Side-chain changes in a minibinder against a DUF5395 family protein

The starting design is a 77-residue minibinder that sits against a DUF5395 family protein from Rhodospirillales, laying one strand alongside a strand of the target and resting two helices on the largely aromatic surface nearby. All structures and binding effects described here are computed, and none has been measured.

The target sequence, which may be one domain of the protein: MKSDIDMIISHDGEKWIARNDSIAVEGRSFPELDANLVESLRESGRYDGSRLTVFMGFDITTIPSWIHQYAPHYFNRYVHVDV

The starting binder: EIIYEIIQINSDKGSKKFLKKEIRKLRRALRKAKKEGAPKDSIIILRDFLEEVEKALRIIKNGQKPDYEYEFVYFDQ

The predicted pose of the binder on its target:
């Protein structure tokens, strides 16, 4: 899968944060995070009329060590957006 | 060693079967973590993973396509 925008996703204990050099968005759930991403991209004016794929990948060093003991996996996300 | 798998989520039979299996795995993981007193942030992350996959399954069962796809990354044992 190819992406147009790459972001790092993390969780600070209260909310998800997706960021790169250009933008940062937050959400207390993935649906909220994704809605705020779309709004941020639309407000930027850089991508008007574009269909984009945004990759949100974890930095594995930011995932709490306890999750490794219980979860079978984590997942990186490809979010498809119409700006 | 990390092994990953890209899952395109659509209404076909393979995607539904895979997501149902992953939901079962995530539910088991969440129950075990709560039983063993895992840290709060780990519980939140597991819950949100589960809710995301459950939502994806609901969307494709309704004949729709989610606006996202997953790259599953499995932890080294």
């Amino acid at each position: 899968m190819k992406s147009d925008i790459d972001m790092i996703i993390s969780h600070d204990g209260e909310k998800w944060i997706a960021r790169n050099d250009s933008i940062a968005v937050e959400g207390r759930s993935f649906p909220e995070l994704d809605a705020n991403l779309v709004e941020s991209l639309r407000e930027s004016g850089r991508y008007d009329g574009s269909r984009l794929t945004v990759f949100m990948g974890f930095d594995i060093t930011t995932i709490p060590s306890w999750i490794h003991q219980y979860a079978p996996h984590y997942f990186n996300r490809y979010v498809h957006v119409d700006v | 060693e990390i092994i990953y798998e890209i899952i395109q989520i659509n209404s076909d039979k393979g995607s539904k079967k895979f997501l149902k299996k992953e939901i079962r795995k995530l539910r088991r993981a969440l129950r075990k973590a709560k039983k063993e007193g895992a840290p709060k942030d780990s519980i939140i992350i597991l819950r949100d993973f589960l809710e995301e996959v459950e939502k994806a399954l609901r969307i494709i069962k309704n004949g729709q396509k989610p606006d996202y796809e997953y790259e599953f990354v499995y932890f080294d044992q």

Binder residues Asp67, Glu69, Glu71 and Val73, in and just before the second strand, form backbone hydrogen bonds with target His80, Tyr78, Asn76 and Tyr74. The binder's first helix meets target Tyr70 and His73. From its second helix, Asp48 hydrogen-bonds to target Trp16, Phe49 lies among the target's aromatic rings, and Glu52 forms a salt bridge with target Arg77. Each trial modifies the best design so far, called the incumbent, and is compared with it.

In trial 1, modelling S42R with E71L suggests essentially unchanged binding. Binder Arg42 rests against target Trp66 as the serine did. On the binder's strand, Leu71 keeps the backbone pairing with target Asn76, gives up the side-chain hydrogen bond to it, and reaches target Phe55. The nonpolar contact may compensate for the polar one. Neither change is kept.

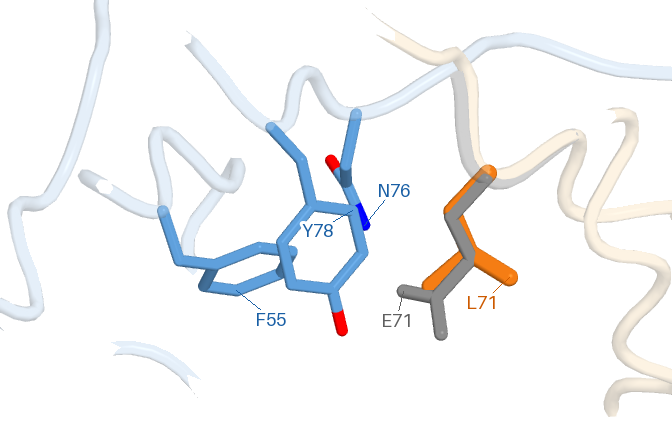
The E71L site, with the old side chain in gray, the new one in orange, and target Phe55, Asn76 and Tyr78 in blue. Each close-up shows one of several predicted models, with close polar atoms joined by dashes; only those that persist from model to model count as bonds in the text.

Once D48L is introduced in trial 2, the design is predicted to become a far weaker binder. Its Asp48 lay against target Trp16 and Phe30 and hydrogen-bonded to the tryptophan. Leucine is similarly branched but cannot accept a hydrogen bond from an indole ring. That is a plausible cause, although the variant cannot be placed reliably on the target, so its contacts are unknown. The aspartate stays.

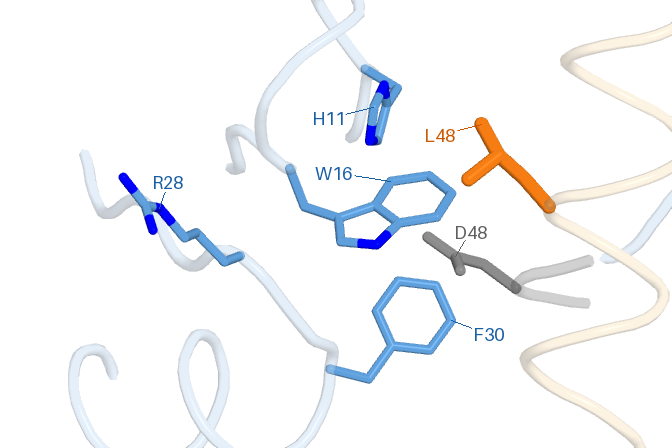
D48L beside target His11, Trp16, Arg28 and Phe30.

Trial 3 combines D48Y and E71N, and the variant's affinity is estimated to be far below the incumbent's. Binder Tyr48 leaves target Trp16 and hydrogen-bonds to target Arg77, while binder Asn71 retains only its backbone bond to target Asn76. The whole binder shifts, drawing its Phe49 away from target Trp16 and Phe30. The bulky tyrosine may displace the helix, but either change could contribute, and both are dropped.

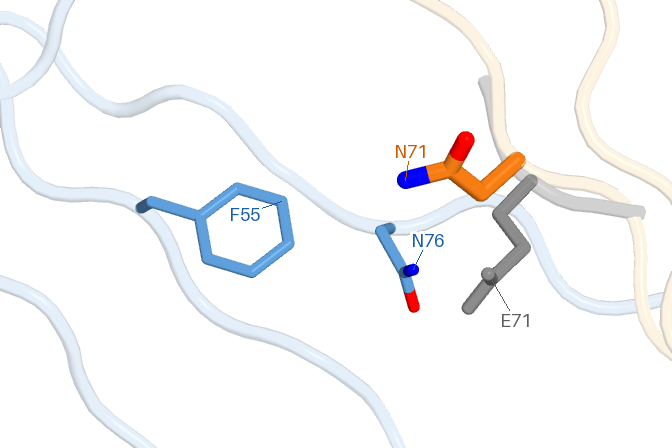
E71N near target Phe55 and Asn76, with the old binder laid onto the new pose.

I2L and L26F, in trial 4, are expected to leave the binder sticking much as before. Binder Leu2 touches target Ile60 just as the isoleucine did. In the binder's first helix, Leu26 had no consistent partner, whereas Phe26 reaches target His73 and Phe75. The added contact brings no evident net benefit, and the starting design remains the incumbent.

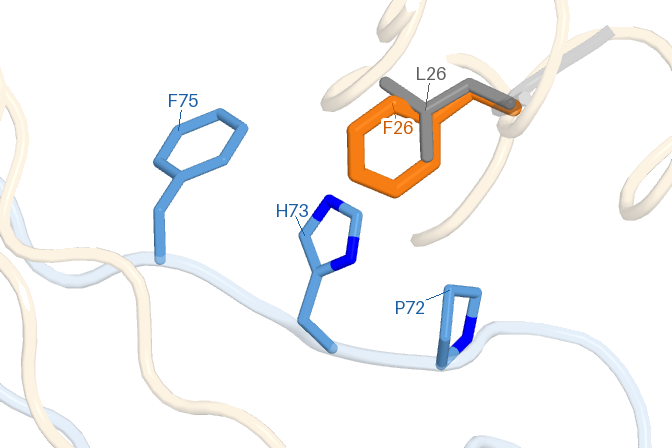
L26F with target Pro72, His73 and Phe75.

In trial 5, D48E with E52R sharply lowers predicted binding. The longer binder Glu48 hydrogen-bonds to the backbone of target Phe30 in place of target Trp16. Binder Arg52 loses the salt bridge to target Arg77 and lies against target Phe30 and Pro31. Both of the helix's original polar links are therefore gone, which probably explains the size of the loss. The pair is discarded.

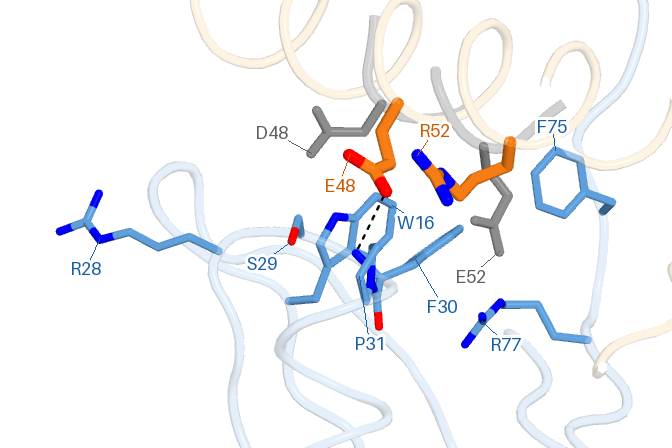
D48E and E52R among target residues including Trp16, Phe30, Pro31 and Arg77.

Evaluating F49N in trial 6 suggests poorer binding. Binder Phe49 nestled among target Trp16, Phe30, Phe58, Tyr74 and Phe75, and of these the asparagine reaches only Phe75. A small polar amide presumably leaves this hydrophobic hollow underfilled, and it is costly to withdraw from water. The phenylalanine is retained.

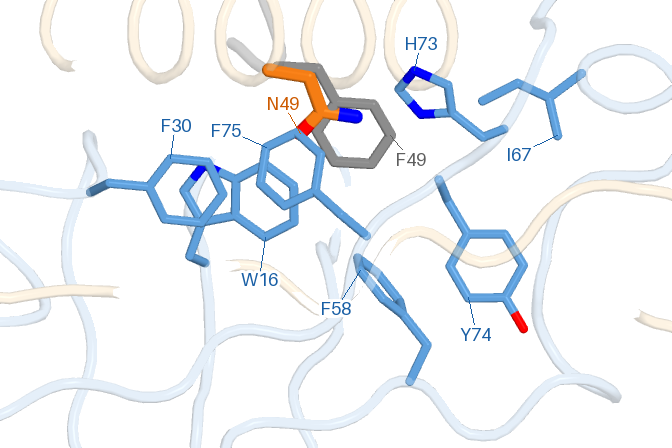
F49N and surrounding target residues, including Trp16, Phe30, Phe58 and Phe75.

With A38Q and I44V introduced in trial 7, the design becomes a weaker binder in the prediction. Binder Gln38, in the loop between the helices, adds a hydrogen bond to target Tyr70, but binder Glu36 no longer lies snugly against that ring. Binder position 44 only grazes the target with either side chain. These small differences do not clearly explain the loss, and neither change is kept.

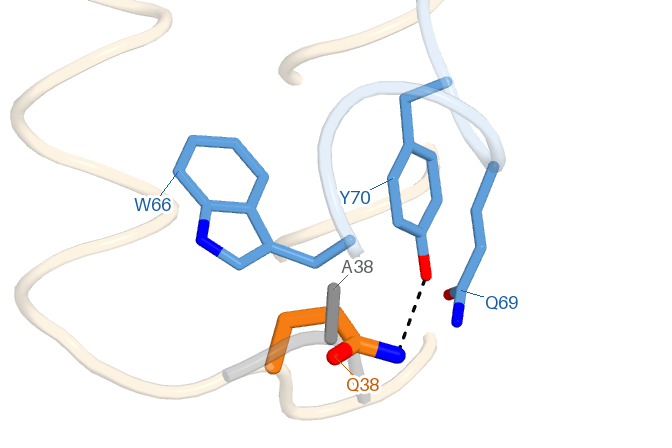
A38Q next to target Trp66, Gln69 and Tyr70.

The affinity of the A33I and Y68M variant, trial 8, is estimated to be close to the incumbent's. Binder Ile33 meets target Tyr70 as the alanine did, and binder Met68, like the tyrosine, merely brushes target Tyr78, Val79 and His80. Both sites appear to accommodate the new side chains without gaining a partner, and the incumbent stands.

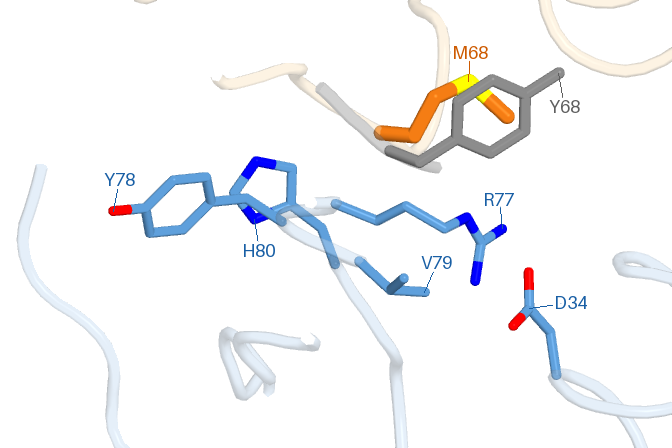
Y68M with target Asp34 and Arg77 through His80.

Put simply, E52D in trial 9 is predicted to make the binder stick more tightly. Binder Asp52 keeps the salt bridge to target Arg77 and the contact with target Phe30, but no longer touches target Phe75 or, in this model, sits close to the negative charge of target Asp34. Binder Tyr68 also settles against target Arg77 and Val79, and binder Tyr4 against target Ile60. The shorter acid may hold the same charge pair with less flexibility to lose, or allow a better fit nearby. This variant becomes the incumbent.

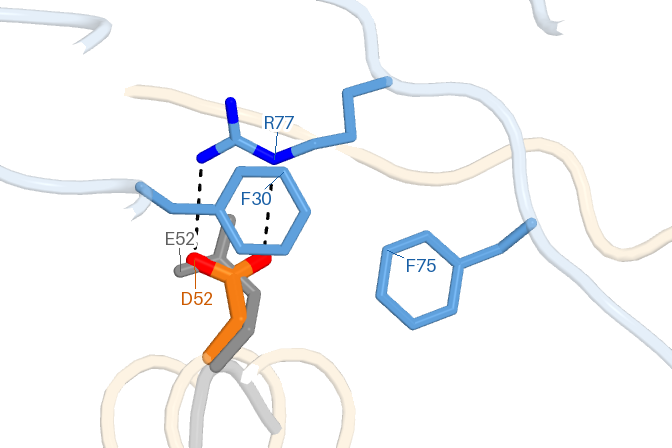
E52D facing target Phe30, Phe75 and Arg77.

In trial 10, E71Q keeps computed binding about steady. In the incumbent, binder Glu71 touches target Phe55 and bonds to target Asn76 through both backbone and side chain. Glutamine has the same reach and reproduces all of this, so the charge seems unimportant here. The change is not adopted from this trial.

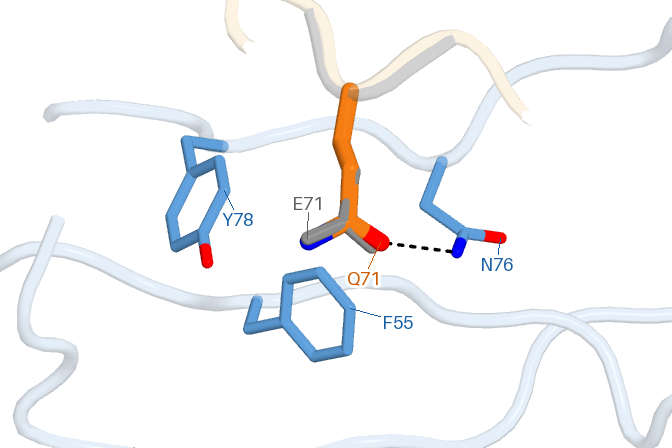
E71Q alongside target Phe55, Asn76 and Tyr78.

Modelling E71Q together with F72L in trial 11 suggests better binding. Binder Gln71 again preserves the glutamate's contacts, and binder Leu72 lies against target His73 and Phe75 as the phenylalanine did. Around them, binder Lys25 gains a hydrogen bond to target His73, binder Leu26 moves from that histidine to target Phe75, and binder Phe49 exchanges target Tyr74 for Arg77. Since E71Q alone was neutral, F72L is the likely source of the gain, perhaps because a smaller hydrophobic group lets the first helix settle differently. Both changes join E52D in the incumbent.

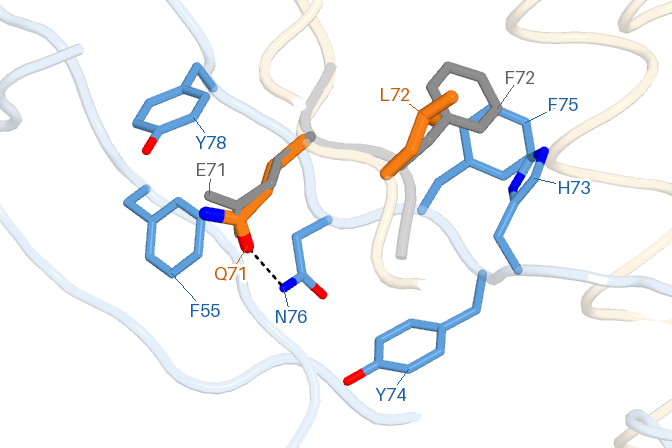
E71Q and F72L with target Phe55, His73 through Asn76, and Tyr78.

Once L26Y and D52E are made in trial 12, the design is expected to bind far more weakly. Binder Tyr26 stays on target Phe75 and adds a hydrogen bond to the backbone of target His73, while binder Glu52 keeps the salt bridge. However, binder Phe49 loses target Trp16. Reversing the earlier shortening at position 52 probably costs something, and the two larger side chains may disturb the seating of the helices, but their shares cannot be separated. Both are discarded.

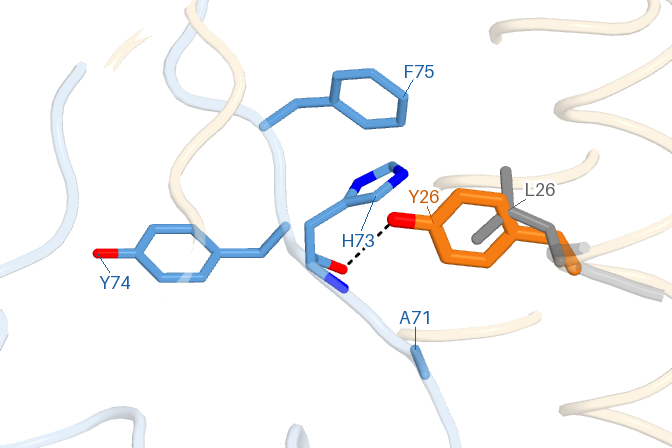
L26Y near target Ala71, His73, Tyr74 and Phe75.

The Q71N variant of trial 13 has a lower estimated affinity than the incumbent. Binder Asn71 maintains the backbone pairing, but it loses target Phe55 and the side-chain hydrogen bond to target Asn76, touching target Tyr78 instead. The amide group is the same and the chain is one methylene shorter, which points to insufficient reach. Glutamine stays.

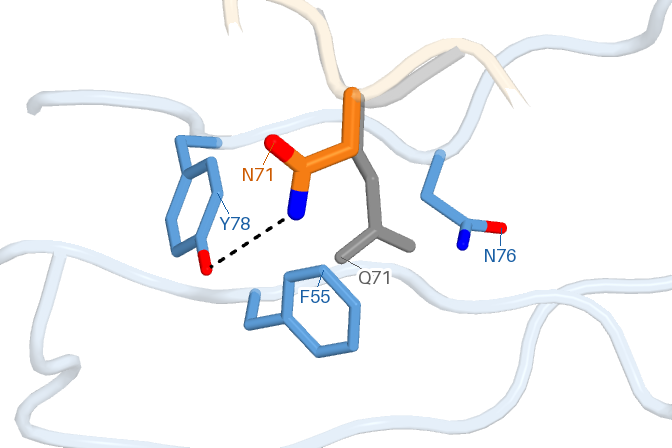
Q71N beside target Phe55, Asn76 and Tyr78.

F49Y, in trial 14, is predicted to make the binder stick less tightly. Binder Tyr49 keeps most of the ring's neighbours and hydrogen-bonds to the backbone of target Phe75, but it parts from target Trp16. The new bond apparently does not repay the cost of fitting a hydroxyl into this aromatic pocket, and the change is not kept.

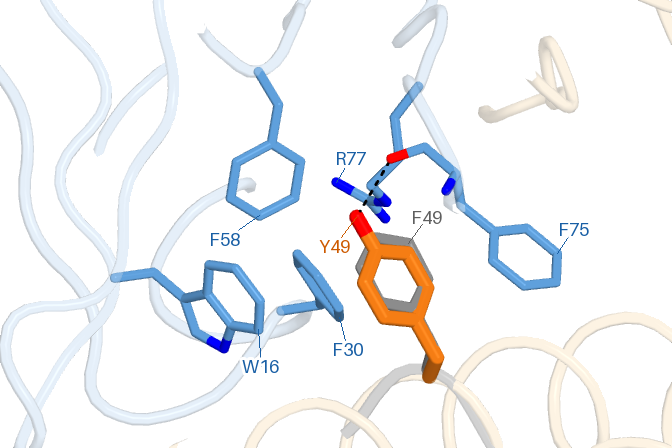
F49Y among target Trp16, Phe30, Phe58, Phe75 and Arg77.

In trial 15, D52N lowers modelled binding. Binder Asn52 still touches target Phe30, but a neutral amide cannot form the salt bridge with target Arg77. Contacts also rearrange around target Trp66 and Tyr70. Because the two side chains are nearly the same size, the missing charge is the likeliest cause. The incumbent keeps its aspartate.

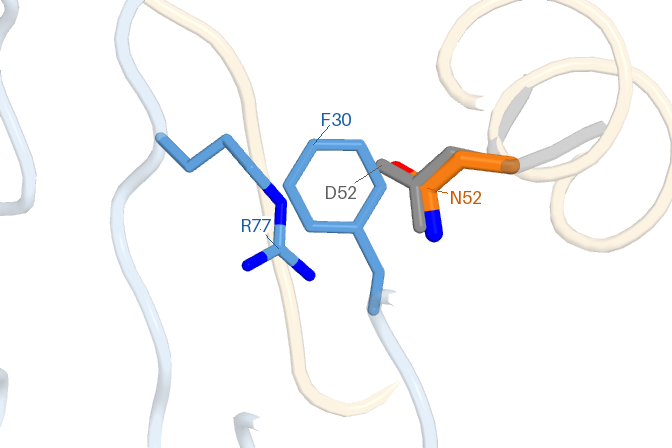
D52N with target Phe30 and Arg77.

Evaluating E36D with Y68N in trial 16 suggests poorer binding. Binder Asp36 remains against target Tyr70 but lacks the glutamate's hydrogen bond to it. Binder Asn68 only skims the target where the tyrosine rested on target Val79, and binder Val53 loses target Phe75. Either change could be responsible, and neither is carried forward.

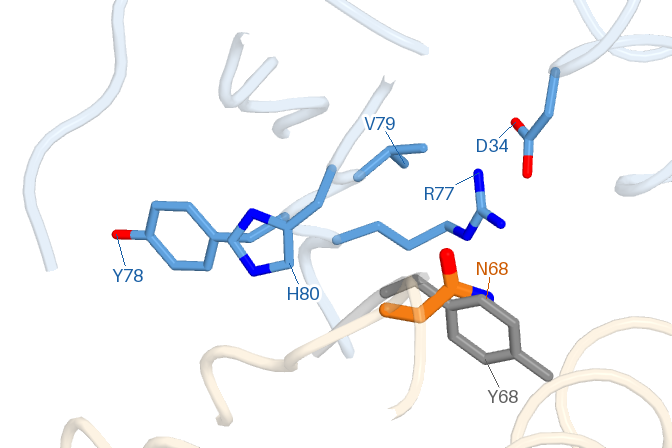
Y68N near target Asp34 and Arg77 through His80.

With K25Q and L72G in place in trial 17, the design is computed to be a far weaker binder. Binder Gln25 loses the lysine's hydrogen bond to target His73, and binder Gly72 has no side chain to cover target His73 and Phe75. Binder Leu26 also leaves that phenylalanine. Glycine may both open a gap and loosen the strand, although this trial does not isolate its effect. The incumbent is unchanged.

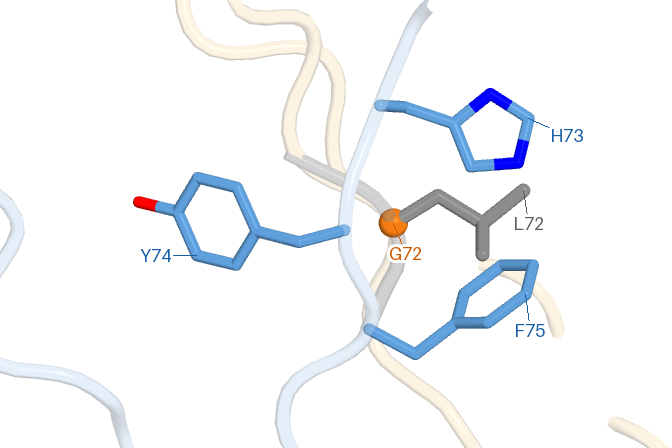
L72G opposite target His73, Tyr74 and Phe75.

For Y70H, trial 18, affinity is estimated to be lower than the incumbent's. The binder's Tyr70 spanned target Phe75 and Arg77, whereas histidine touches only the phenylalanine, and binder Glu69 also loses its close contact with target His80. The smaller, more polar ring probably covers this patch less well, so the tyrosine remains.

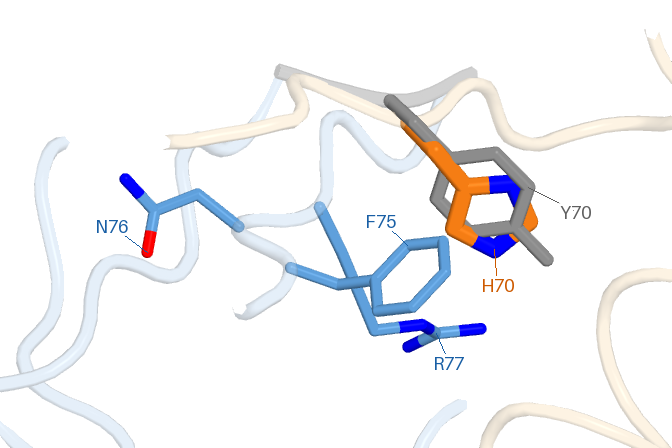
Y70H against target Phe75, Asn76 and Arg77.

Y68K and E69N, in trial 19, are predicted to make the binder stick more tightly. Binder Asn69 preserves the backbone bond to target Tyr78, the hydrogen bond to target His80 and the contact with target Met1, while coming to rest on the tyrosine in place of the histidine. Binder Lys68 gives up target Val79 and approaches the like charge of target Arg77. Binder Lys65 now touches target Arg51, also positive, and binder Asp52 sits near target Asp34. Given these apparent repulsions, the contacts do not readily explain the gain, and neither change can be credited alone. Both are kept.

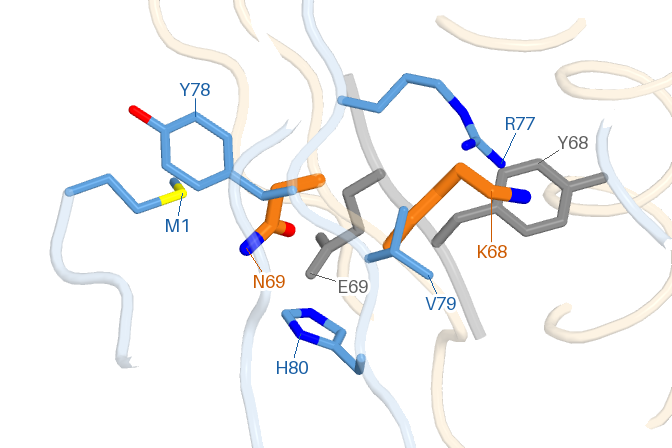
Y68K and E69N with target Met1 and Arg77 through His80.

The best design overall carries E52D, Y68K, E69N, E71Q and F72L, and it is predicted to bind far better than the starting design, with a confidently modelled interface.

Its sequence is: EIIYEIIQINSDKGSKKFLKKEIRKLRRALRKAKKEGAPKDSIIILRDFLEDVEKALRIIKNGQKPDKNYQLVYFDQ

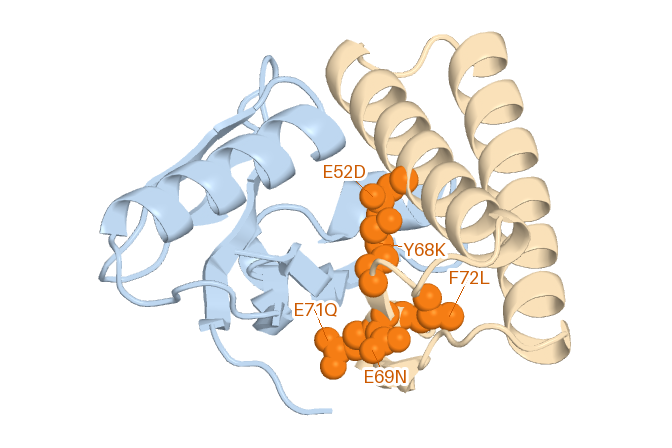
The whole final complex, with the target in pale blue, the binder in pale orange, and side chains that differ from the start as orange spheres.

The predictions favor a binder whose second helix presents a nonpolar aromatic ring between two short acids. Binder Phe49 fills the pocket formed by target Trp16, Phe30, Phe58 and Phe75, where both asparagine and tyrosine do worse. Binder Asp48 hydrogen-bonds to target Trp16, and every variant replacing it fares far worse, although only leucine is tested alone. Binder position 52 does best as aspartate, paired with target Arg77, ahead of the longer glutamate and the neutral asparagine.

Along the binder's paired strand, the predictions favor tyrosine over histidine at 70, a side chain with the reach of glutamine or glutamate at 71, and leucine over phenylalanine at 72. Lys68 and Asn69 are supported as a pair, while glycine at 72 is disfavored, at least alongside K25Q. The changes to avoid are those that underfill the aromatic pocket, remove the salt bridge or draw the binder away from target Trp16, even when they offer a new hydrogen bond in return.